Antibody Fv design against bacterial ribosomal protein uL24

Target, large ribosomal subunit protein uL24: MKVHKGDTVLVISGKDKGAKGKVLQAYPDRNRVLVEGVNRIKKHTAISTTQRGARSGGIVTQEAPIHVSNVMVVDSDGKPTRIGYRVDEETGKRVRISKRNGKDI

Starting Fv, with heavy (H:) and light (L:) chains each numbered sequentially: VH: EVQLVQSGAEVKKPGDSLKISCKGSGYIFTLFGIGWVRQKPGKGLEWMGIIKTSNGVTRYSPSSLGQVSISVDKSISTAYLQWSSLKASDTAMYYCARFDDDDEEDAPNDFFDYWGQGTLVTVSS VL: QSVLTQPPSVSAAPGQKVTISCSGSNSNIGKFSVSWYQQLPETAPKLLIYENKIQASGIPDRFSGSKSGTSATLGITGLQTGDEADYYCGTRGLSKLTFVFGTGTKVTVL

Computed backbone of the complex, before any changes:
Amino acid sequence: MKVHKGDTVLVISGKDKGAKGKVLQAYPDRNRVLVEGVNRIKKHTAISTTQRGARSGGIVTQEAPIHVSNVMVVDSDGKPTRIGYRVDEETGKRVRISKRNGKDI
Amino acid sequence: EVQLVQSGAEVKKPGDSLKISCKGSGYIFTLFGIGWVRQKPGKGLEWMGIIKTSNGVTRYSPSSLGQVSISVDKSISTAYLQWSSLKASDTAMYYCARFDDDDEEDAPNDFFDYWGQGTLVTVSS
Amino acid sequence: QSVLTQPPSVSAAPGQKVTISCSGSNSNIGKFSVSWYQQLPETAPKLLIYENKIQASGIPDRFSGSKSGTSATLGITGLQTGDEADYYCGTRGLSKLTFVFGTGTKVTVL
Repeated sequence: MKVHKGDTVLVISGKDKGAKGKVLQAYPDRNRVLVEGVNRIKKHTAISTTQRGARSGGIVTQEAPIHVSNVMVVDSDGKPTRIGYRVDEETGKRVRISKRNGKDI
Repeated sequence: EVQLVQSGAEVKKPGDSLKISCKGSGYIFTLFGIGWVRQKPGKGLEWMGIIKTSNGVTRYSPSSLGQVSISVDKSISTAYLQWSSLKASDTAMYYCARFDDDDEEDAPNDFFDYWGQGTLVTVSS
Repeated sequence: QSVLTQPPSVSAAPGQKVTISCSGSNSNIGKFSVSWYQQLPETAPKLLIYENKIQASGIPDRFSGSKSGTSATLGITGLQTGDEADYYCGTRGLSKLTFVFGTGTKVTVL
């Protein structure tokens, strides 16, 4: 999956189209990402009592994963880009680059 | 401000050679491929082939293979479509279009996101 | 060579919705994502939709795309006289380096 944890992405499709956010978690096996401030849903959680007697849980709002096809990575110029690769001469490993500006992601 | 600018219209006779051009600007030319698409008068779009601009690797449609040549000069960000001997049936509008040429197995499918203005080739018998 | 089949024409009054089907096979639409192109009279094609459903830059949300199995659909809501054009679907063929267009659909605004 070309989108990694820690990337800044632009949502290009769906209800959150136009939002930018940091990728909090990547799920390569499902082609999904969790994006800060994107696809917030209400979740019912169990109400529990802590050792100090405080109550926790109930209805919370949290991000839910979205499919990577709904996002584009934002490059060093703050603009959405497609991802290309270069080979790092010292390690021999592929490094992601912005196809828009040619710089590393 | 991505642009693909094609060479001007051509009027030719059967048997003439021809090389038409497509110059890319406003982007890193070698990071994208160029495809050629023809449209015969009153007909739909027909994909002819593509070239990876970084290394010159080509792929042709069955109808174009052996009929035309696609090439690139990356020093001037220009792709070419060339005939050695035109036929009257080659009368058409020819478009170049940019595509993302990432061929990795997990890469997203790409599409022709920017198009040239077209080059009208008329071959009168 | 594979062919993506589209209806030859569709029509509707201004403000209405039209849909355009694109029928393929498991080797093209079933495997690869679909893109849609608008060709206004006497102009070059323009990308409308890519990755089955994503509007290209500057394309309004009233253009929508979807894919199910080996078929894809372009929807146009709020039809305007400026939408009168030919529309083509497209996808990869048997590999990422091949491409195929649909037969094209003429949209007429009544």

Every structure here is a prediction, and each reported effect comes from a computed assessment of the modelled interface rather than from a measurement.

Trial 1. The edits H:Glu104Asp, L:Ser95Val and L:Lys96Arg, made on the starting design, are together predicted to be beneficial. In CDR-H3, H:Glu104 rests against target Tyr85 and forms a salt bridge with target Arg94. The shorter aspartate does neither and only grazes target Lys2. Its neighbours adjust: H:Asp103 takes over the packing on Tyr85, and H:Asn109 gains a backbone hydrogen bond to target Arg82. At target Lys99, H:Asp101 trades a salt bridge for a backbone hydrogen bond, and H:Asp100 loses its packing. The two CDR-L3 positions make no lasting target contact before or after. The gain may come from the resettled CDR-H3, but the edits cannot be credited separately. All three are carried forward as the running best.

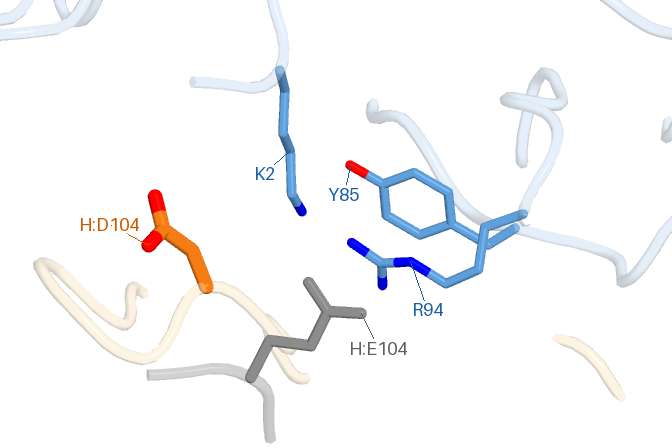
H:Glu104Asp with target Lys2, Tyr85 and Arg94, showing the old side chain in gray, the new one in orange and target residues in blue. Dashes in these pictures mark polar contacts in a single prediction; the text goes by what most predictions agree on, which may be fewer bonds.

Trial 2. With H:Phe32Tyr, H:Pro108Asp and H:Asn109Asp, the Fv is predicted to bind more weakly than the running best. In CDR-H1, tyrosine lies against target Lys99 as phenylalanine does. H:Asp109 keeps the backbone hydrogen bond to target Arg82 and adds a salt bridge, while position 108 stays clear of the target. These contacts do not account for the loss. Removing the proline may loosen CDR-H3, or the added hydroxyl at H:32 may be poorly accommodated. The edits are dropped.

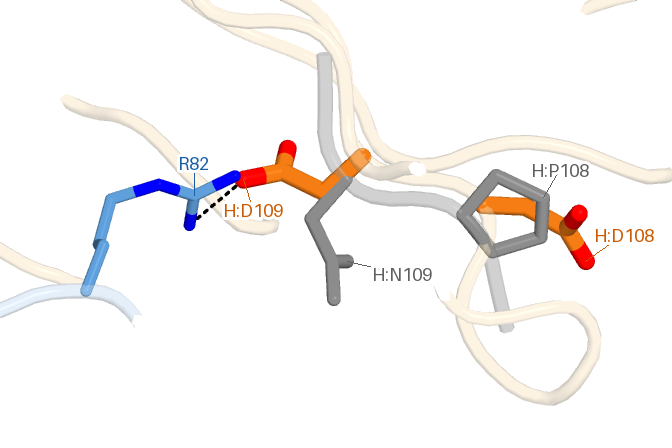
H:Asn109Asp and H:Pro108Asp, shown with target Arg82.

Trial 3. H:Phe32Asp, H:Asp101Phe and L:Arg96Lys give a large predicted loss. The variant has no reliable binding pose, so only the old contacts can be read. H:Phe32 packs against target Lys99, and H:Asp101 makes a backbone hydrogen bond to the same residue. Lysine has a long hydrocarbon stem that a ring can cover and a short carboxylate cannot, so charge complementarity may be a poor substitute here. The bulky ring at H:101 could also disturb CDR-H3, while the light-chain reversion is at a position without steady contact. None is kept.

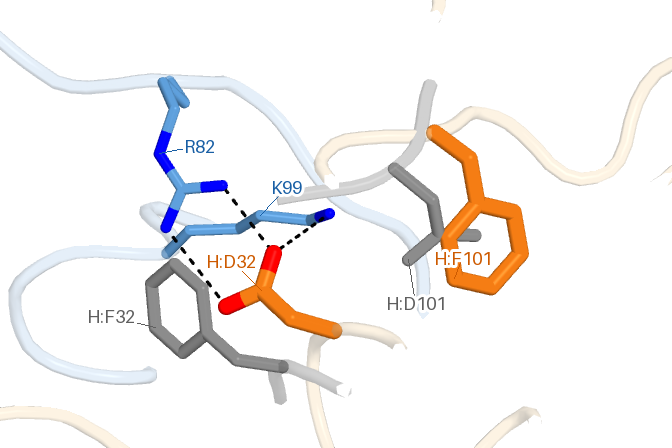
H:Asp101Phe and H:Phe32Asp, shown with target Arg82 and Lys99.

Trial 4. The single edit L:Ile54Leu is predicted to be strongly deleterious. In the running best, this CDR-L2 isoleucine makes a hydrophobic contact with Ile12 in a target loop. With leucine, the complex cannot be modelled with confidence. The two side chains have the same size and similar hydrophobicity but branch at different carbons, which suggests that the contact, or the local loop shape, depends on the beta branch. L:Ile54 stays.

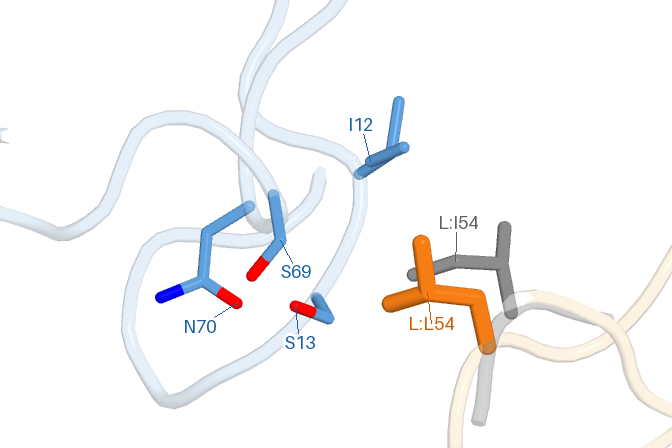
L:Ile54Leu, shown with target Ile12, Ser13, Ser69 and Asn70.

Trial 5. For H:Phe32Tyr, H:Asp102Arg and L:Tyr50Phe, the predicted effect is strongly negative, and no dependable pose emerges. H:Asp102 in CDR-H3 forms a salt bridge with target Lys2, so arginine removes a partner for that lysine and brings positive charge toward an already basic surface. The framework residue L:Tyr50 only brushes target Ile12 and Met72. Since tyrosine at H:32 still reaches target Lys99 in trial 2, the charge reversal is a plausible cause, though it is not isolated. The running best stands.

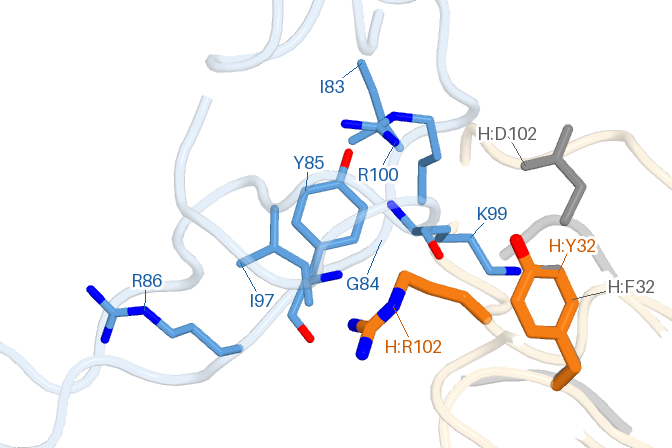
H:Asp102Arg and H:Phe32Tyr, laid onto the earlier design's pose, with target Ile83, Gly84, Tyr85, Arg86, Ile97, Lys99 and Arg100.

Trial 6. Combining H:Lys52Asn, H:Asn109Asp and L:Phe32Leu yields a predicted gain. Aspartate has nearly the shape of asparagine, and at H:109 it preserves the backbone hydrogen bond to target Arg82 while adding a salt bridge. H:52 in CDR-H2 and L:32 in CDR-L1 have no steady target contact in either form, although removing the lysine makes the Fv less positive, which may suit this basic target. The salt bridge is the most visible explanation, but it also forms in trial 2, so it does not ensure a gain. All three edits enter the running best.

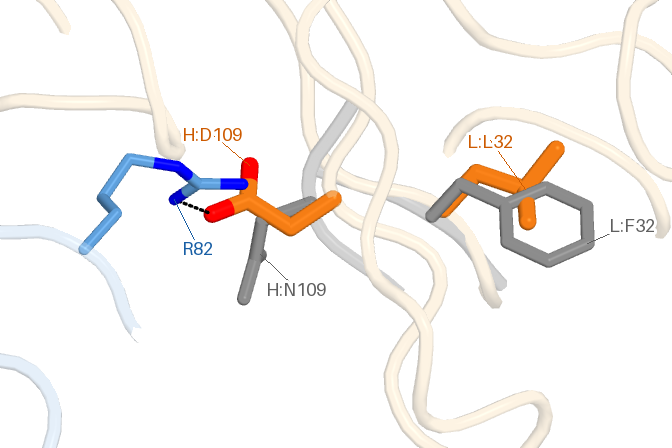
H:Asn109Asp and L:Phe32Leu, shown with target Arg82.

Trial 7. The variant carrying H:Phe32Ile, L:Lys53Met and L:Gln55Asn is predicted to bind much more weakly, and its placement on the target is uncertain. In CDR-L2, L:Lys53 hydrogen bonds to Asn70 in a target helix, and methionine has no side-chain donor to replace the amine. L:Gln55, hydrogen bonded to target Lys17 in the starting design, now only skims it, and asparagine has less reach. Isoleucine at H:32 removes the flat ring that lies against target Lys99. Any of these could contribute, and all are discarded.

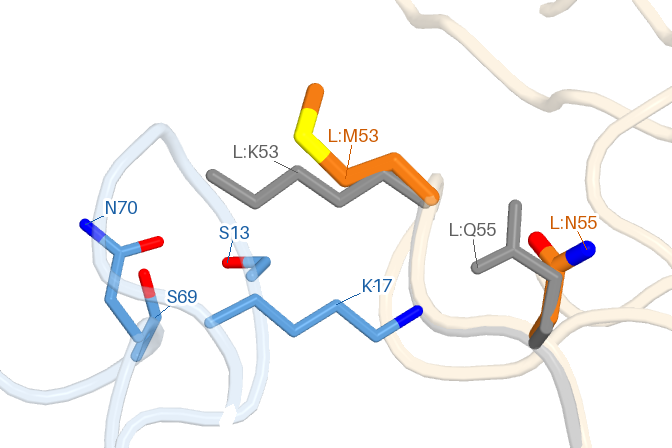
L:Lys53Met and L:Gln55Asn, laid onto the earlier design's pose, with target Ser13, Lys17, Ser69 and Asn70.

Trial 8. H:Ile28Lys, H:Asp103Leu and H:Asp109His are predicted to be deleterious as a set. In CDR-H1, H:Ile28 packs against target Asn101, whereas lysine finds no stable contact. H:Asp103 lightly touches target Lys2, Tyr85 and Arg94, and leucine loses even that. Histidine at H:109 retains the backbone hydrogen bond to target Arg82 but gives up the salt bridge. Removing two acids and adding a base probably weakens the charge match with the target, on top of the lost packing. The running best is unchanged.

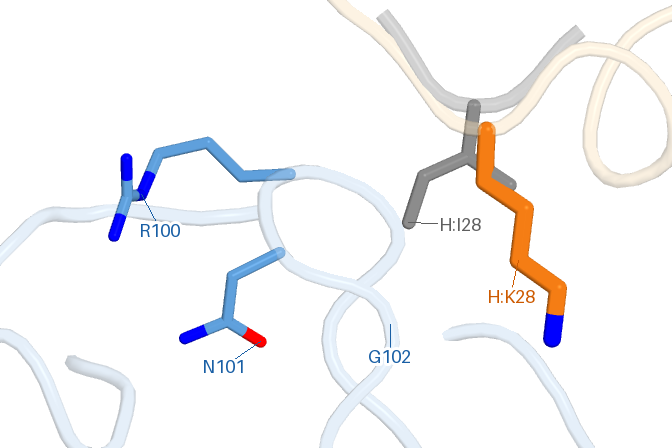
H:Ile28Lys, shown with target Arg100, Asn101 and Gly102.

Trial 9. H:Phe111Asp alone produces a large predicted loss. This CDR-H3 phenylalanine packs against target Arg82, and the aspartate forms a salt bridge with it instead. At the same time, H:Asp109 loses both its salt bridge and its backbone hydrogen bond to Arg82, and H:Leu31 comes away from target Ile97. New packing of L:Tyr50 on Arg82 and of L:Lys53 on target Ser69 does not make up for this. Arg82 already has acidic partners, so a ring to lie against appears more useful than another competing carboxylate. H:Phe111 is retained.

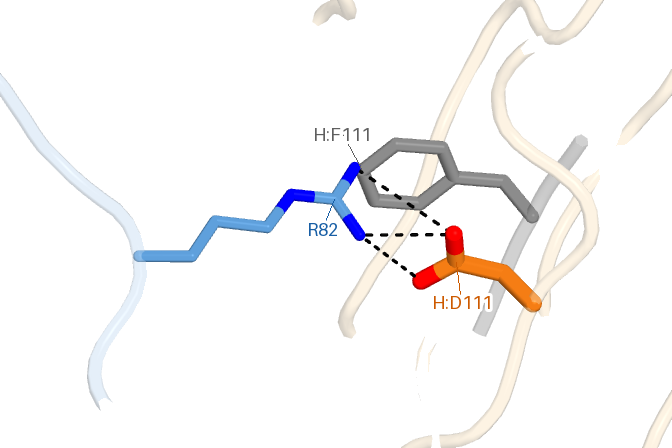
H:Phe111Asp, shown with target Arg82.

Trial 10. For H:Asp102Asn, H:Asp109Ala and H:Phe111Tyr together, the predicted effect is sharply negative. There is no trustworthy pose from which to read new contacts. Asparagine cannot keep the salt bridge from H:102 to target Lys2, nor alanine the one from H:109 to target Arg82, and tyrosine adds a hydroxyl to the ring that packs on Arg82. Neutralizing two paired acids at once is a likely cause, but the tyrosine cannot be judged separately. The edits are set aside.

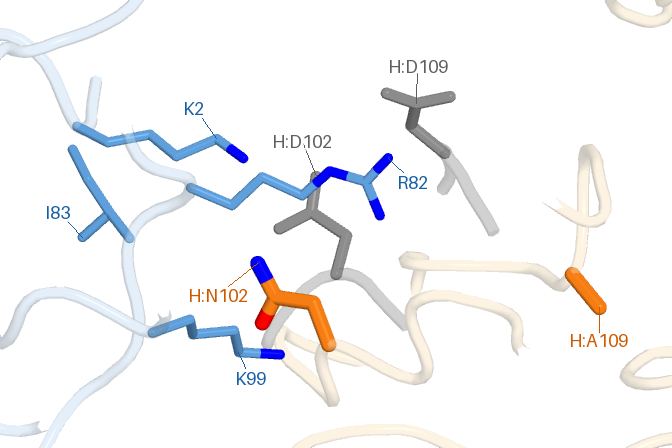
H:Asp102Asn and H:Asp109Ala, shown with target Lys2, Arg82, Ile83 and Lys99.

Trial 11. With H:Phe32Leu as its only edit, the Fv is predicted to bind far more weakly. The packing of H:Phe32 against target Lys99 gives way to a model with no well-defined binding mode. Leucine is still hydrophobic, so the position seems to need the broad aromatic face, either to cover the lysine or to support CDR-H1. This fits the variants with aspartate or isoleucine here, which also lose the pose, and the tyrosine variant of trial 2, which keeps it. Phenylalanine remains.

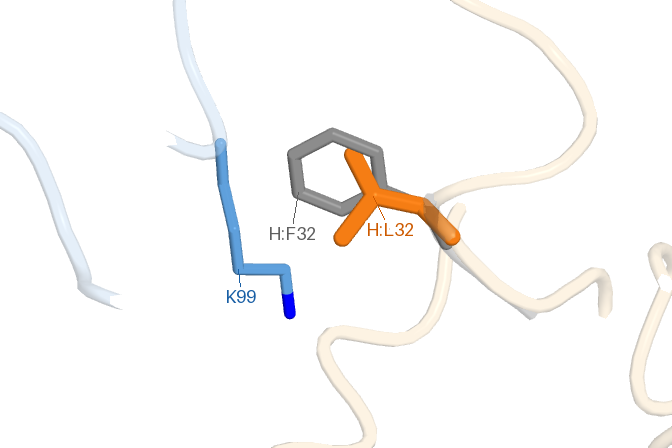
H:Phe32Leu, laid onto the earlier design's pose, with target Lys99.

Trial 12. H:Leu31Trp is predicted to be highly deleterious. In CDR-H1, H:Leu31 nestles against Ile97 on a target strand and Lys99 in the loop that follows. The tryptophan variant cannot be placed reliably. Its large, rigid indole may be too much for a site that suits a compact aliphatic side chain. The edit is not carried forward.

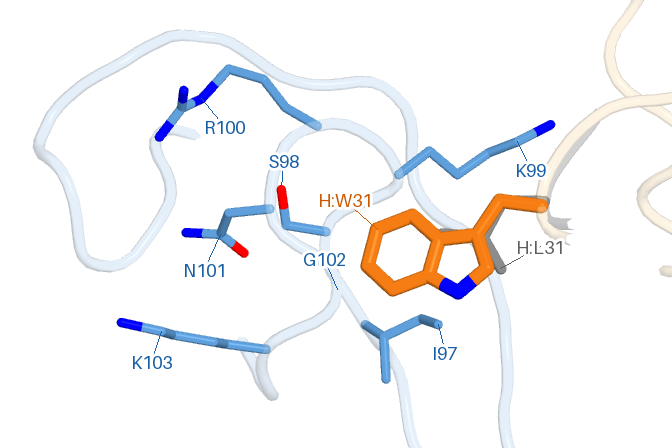
H:Leu31Trp, laid onto the earlier design's pose, with target Ile97, Ser98, Lys99, Arg100, Asn101, Gly102 and Lys103.

Trial 13. At the same position, H:Leu31Arg brings a large predicted loss. The leucine contacts with target Ile97 and Lys99 are again given up, with no credible pose in their place. Arginine is longer and would put positive charge beside Lys99. Taken with the tryptophan result, this suggests that the site prefers a nonpolar side chain of moderate size. The running best keeps H:Leu31.

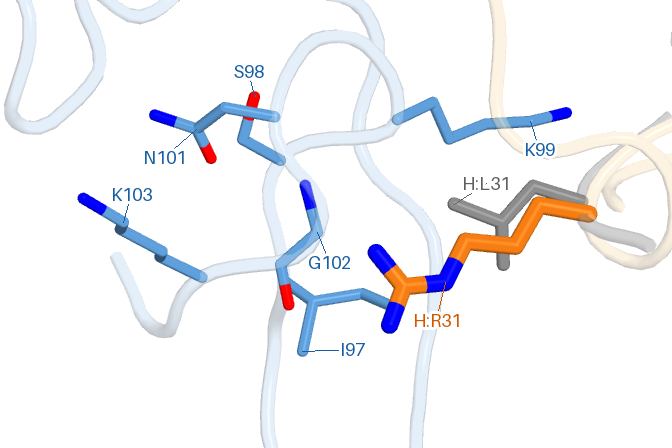
H:Leu31Arg, laid onto the earlier design's pose, with target Ile97, Ser98, Lys99, Asn101, Gly102 and Lys103.

Trial 14. The predicted effect of H:Phe32Asp, H:Asp101Ser and L:Ser33Ala is strongly negative, and the binding mode is unresolved. In the running best, H:Asp101 is only at the fringe of target Lys99, and L:Ser33 in CDR-L1 has no persistent target contact. H:Phe32 is the one edited residue with firm packing, also on Lys99. Given trial 11, losing its ring could be enough to explain the result, although the other edits may add to it. None is adopted.

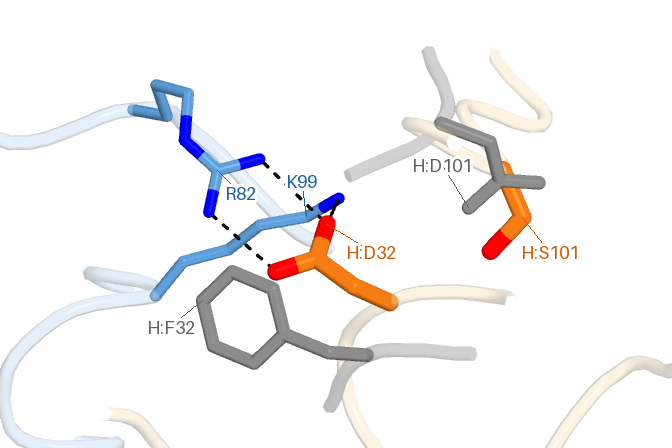
H:Phe32Asp and H:Asp101Ser, shown with target Arg82 and Lys99.

Trial 15. H:Asp101Gln, H:Asp109Glu and H:Phe111Trp result in much weaker predicted binding, with no convincing pose. Glutamine removes a charge close to target Lys99. The other two edits keep their chemical class but enlarge residues that both meet target Arg82, H:Asp109 through polar bonds and H:Phe111 through packing. Crowding around this arginine is a reasonable inference, though no single edit can be blamed. The running best carries on without them.

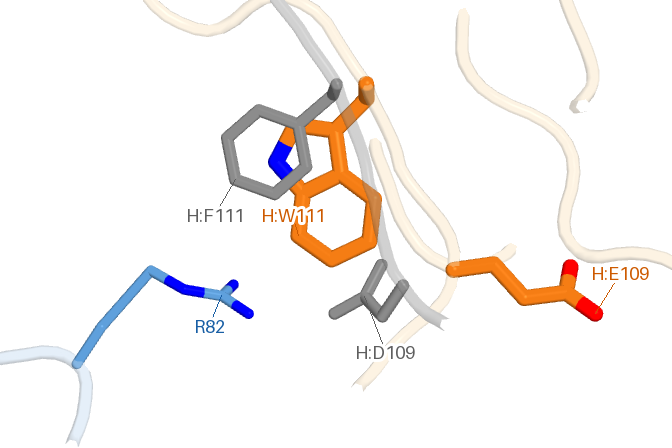
H:Phe111Trp and H:Asp109Glu, shown with target Arg82.

Trial 16. The framework edit L:Tyr50Arg is predicted to be beneficial. The tyrosine makes only glancing contact with target Met72, so little packing is lost. The arginine sits close to target Arg82, a pairing of like charges that would normally be unfavorable, and the contacts therefore do not explain the gain. Nearby acidic residues of the Fv may offset the charge, but that is conjecture. The edit joins the running best.

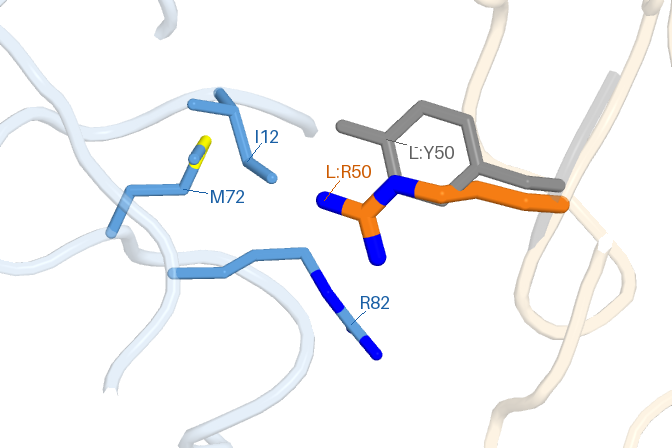
L:Tyr50Arg, shown with target Ile12, Met72 and Arg82.

The overall best is the design from trial 16, which carries H:Lys52Asn, H:Glu104Asp, H:Asn109Asp, L:Phe32Leu, L:Tyr50Arg, L:Ser95Val and L:Lys96Arg. It is predicted to bind much more tightly than the starting design, with moderate confidence in the modelled interface.

Final Fv: VH: EVQLVQSGAEVKKPGDSLKISCKGSGYIFTLFGIGWVRQKPGKGLEWMGIINTSNGVTRYSPSSLGQVSISVDKSISTAYLQWSSLKASDTAMYYCARFDDDDDEDAPDDFFDYWGQGTLVTVSS VL: QSVLTQPPSVSAAPGQKVTISCSGSNSNIGKLSVSWYQQLPETAPKLLIRENKIQASGIPDRFSGSKSGTSATLGITGLQTGDEADYYCGTRGLVRLTFVFGTGTKVTVL

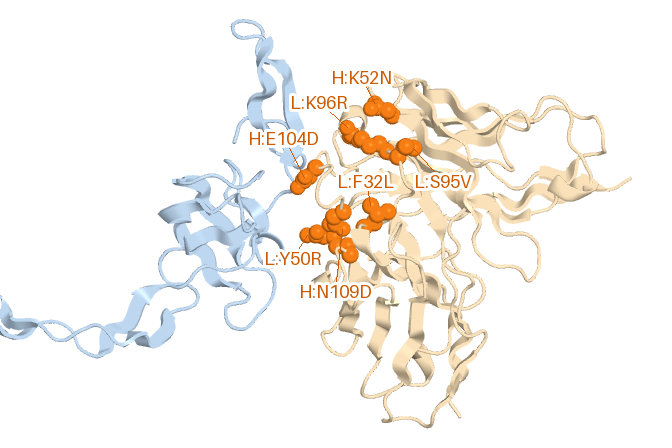
The whole final complex, with the target in pale blue, the binder in pale orange and side chains that differ from the start as orange spheres.

Against uL24, the predictions favor an acidic CDR-H3 supported by closely fitted nonpolar side chains. In the final model, H:Asp100 pairs with target Arg82 and Lys99, H:Asp102 with Lys2, H:Asp103 with Arg94 and H:Asp109 with Arg82, while framework L:Asp61 pairs with Lys17. Single edits give the clearest support to the packing positions: phenylalanine at H:32 against target Lys99, phenylalanine at H:111 against Arg82, leucine at H:31 against Ile97 and Lys99, and beta-branched isoleucine at L:54 against Ile12. H:Ile28 on target Asn101 and the hydrogen bond from L:Lys53 to target Asn70 also look worth keeping, though they are tested only in combination. Arginine is favored over tyrosine at L:50, so positive charge is not excluded everywhere.

The predictions argue against trading the rings at H:32 and H:111 for acids, enlarging H:31, shifting the branch at L:54 and, less certainly, neutralizing or reversing the paired aspartates. They favor giving the target's Arg82 and Lys99 both a carboxylate to pair with and an aromatic surface to lie against.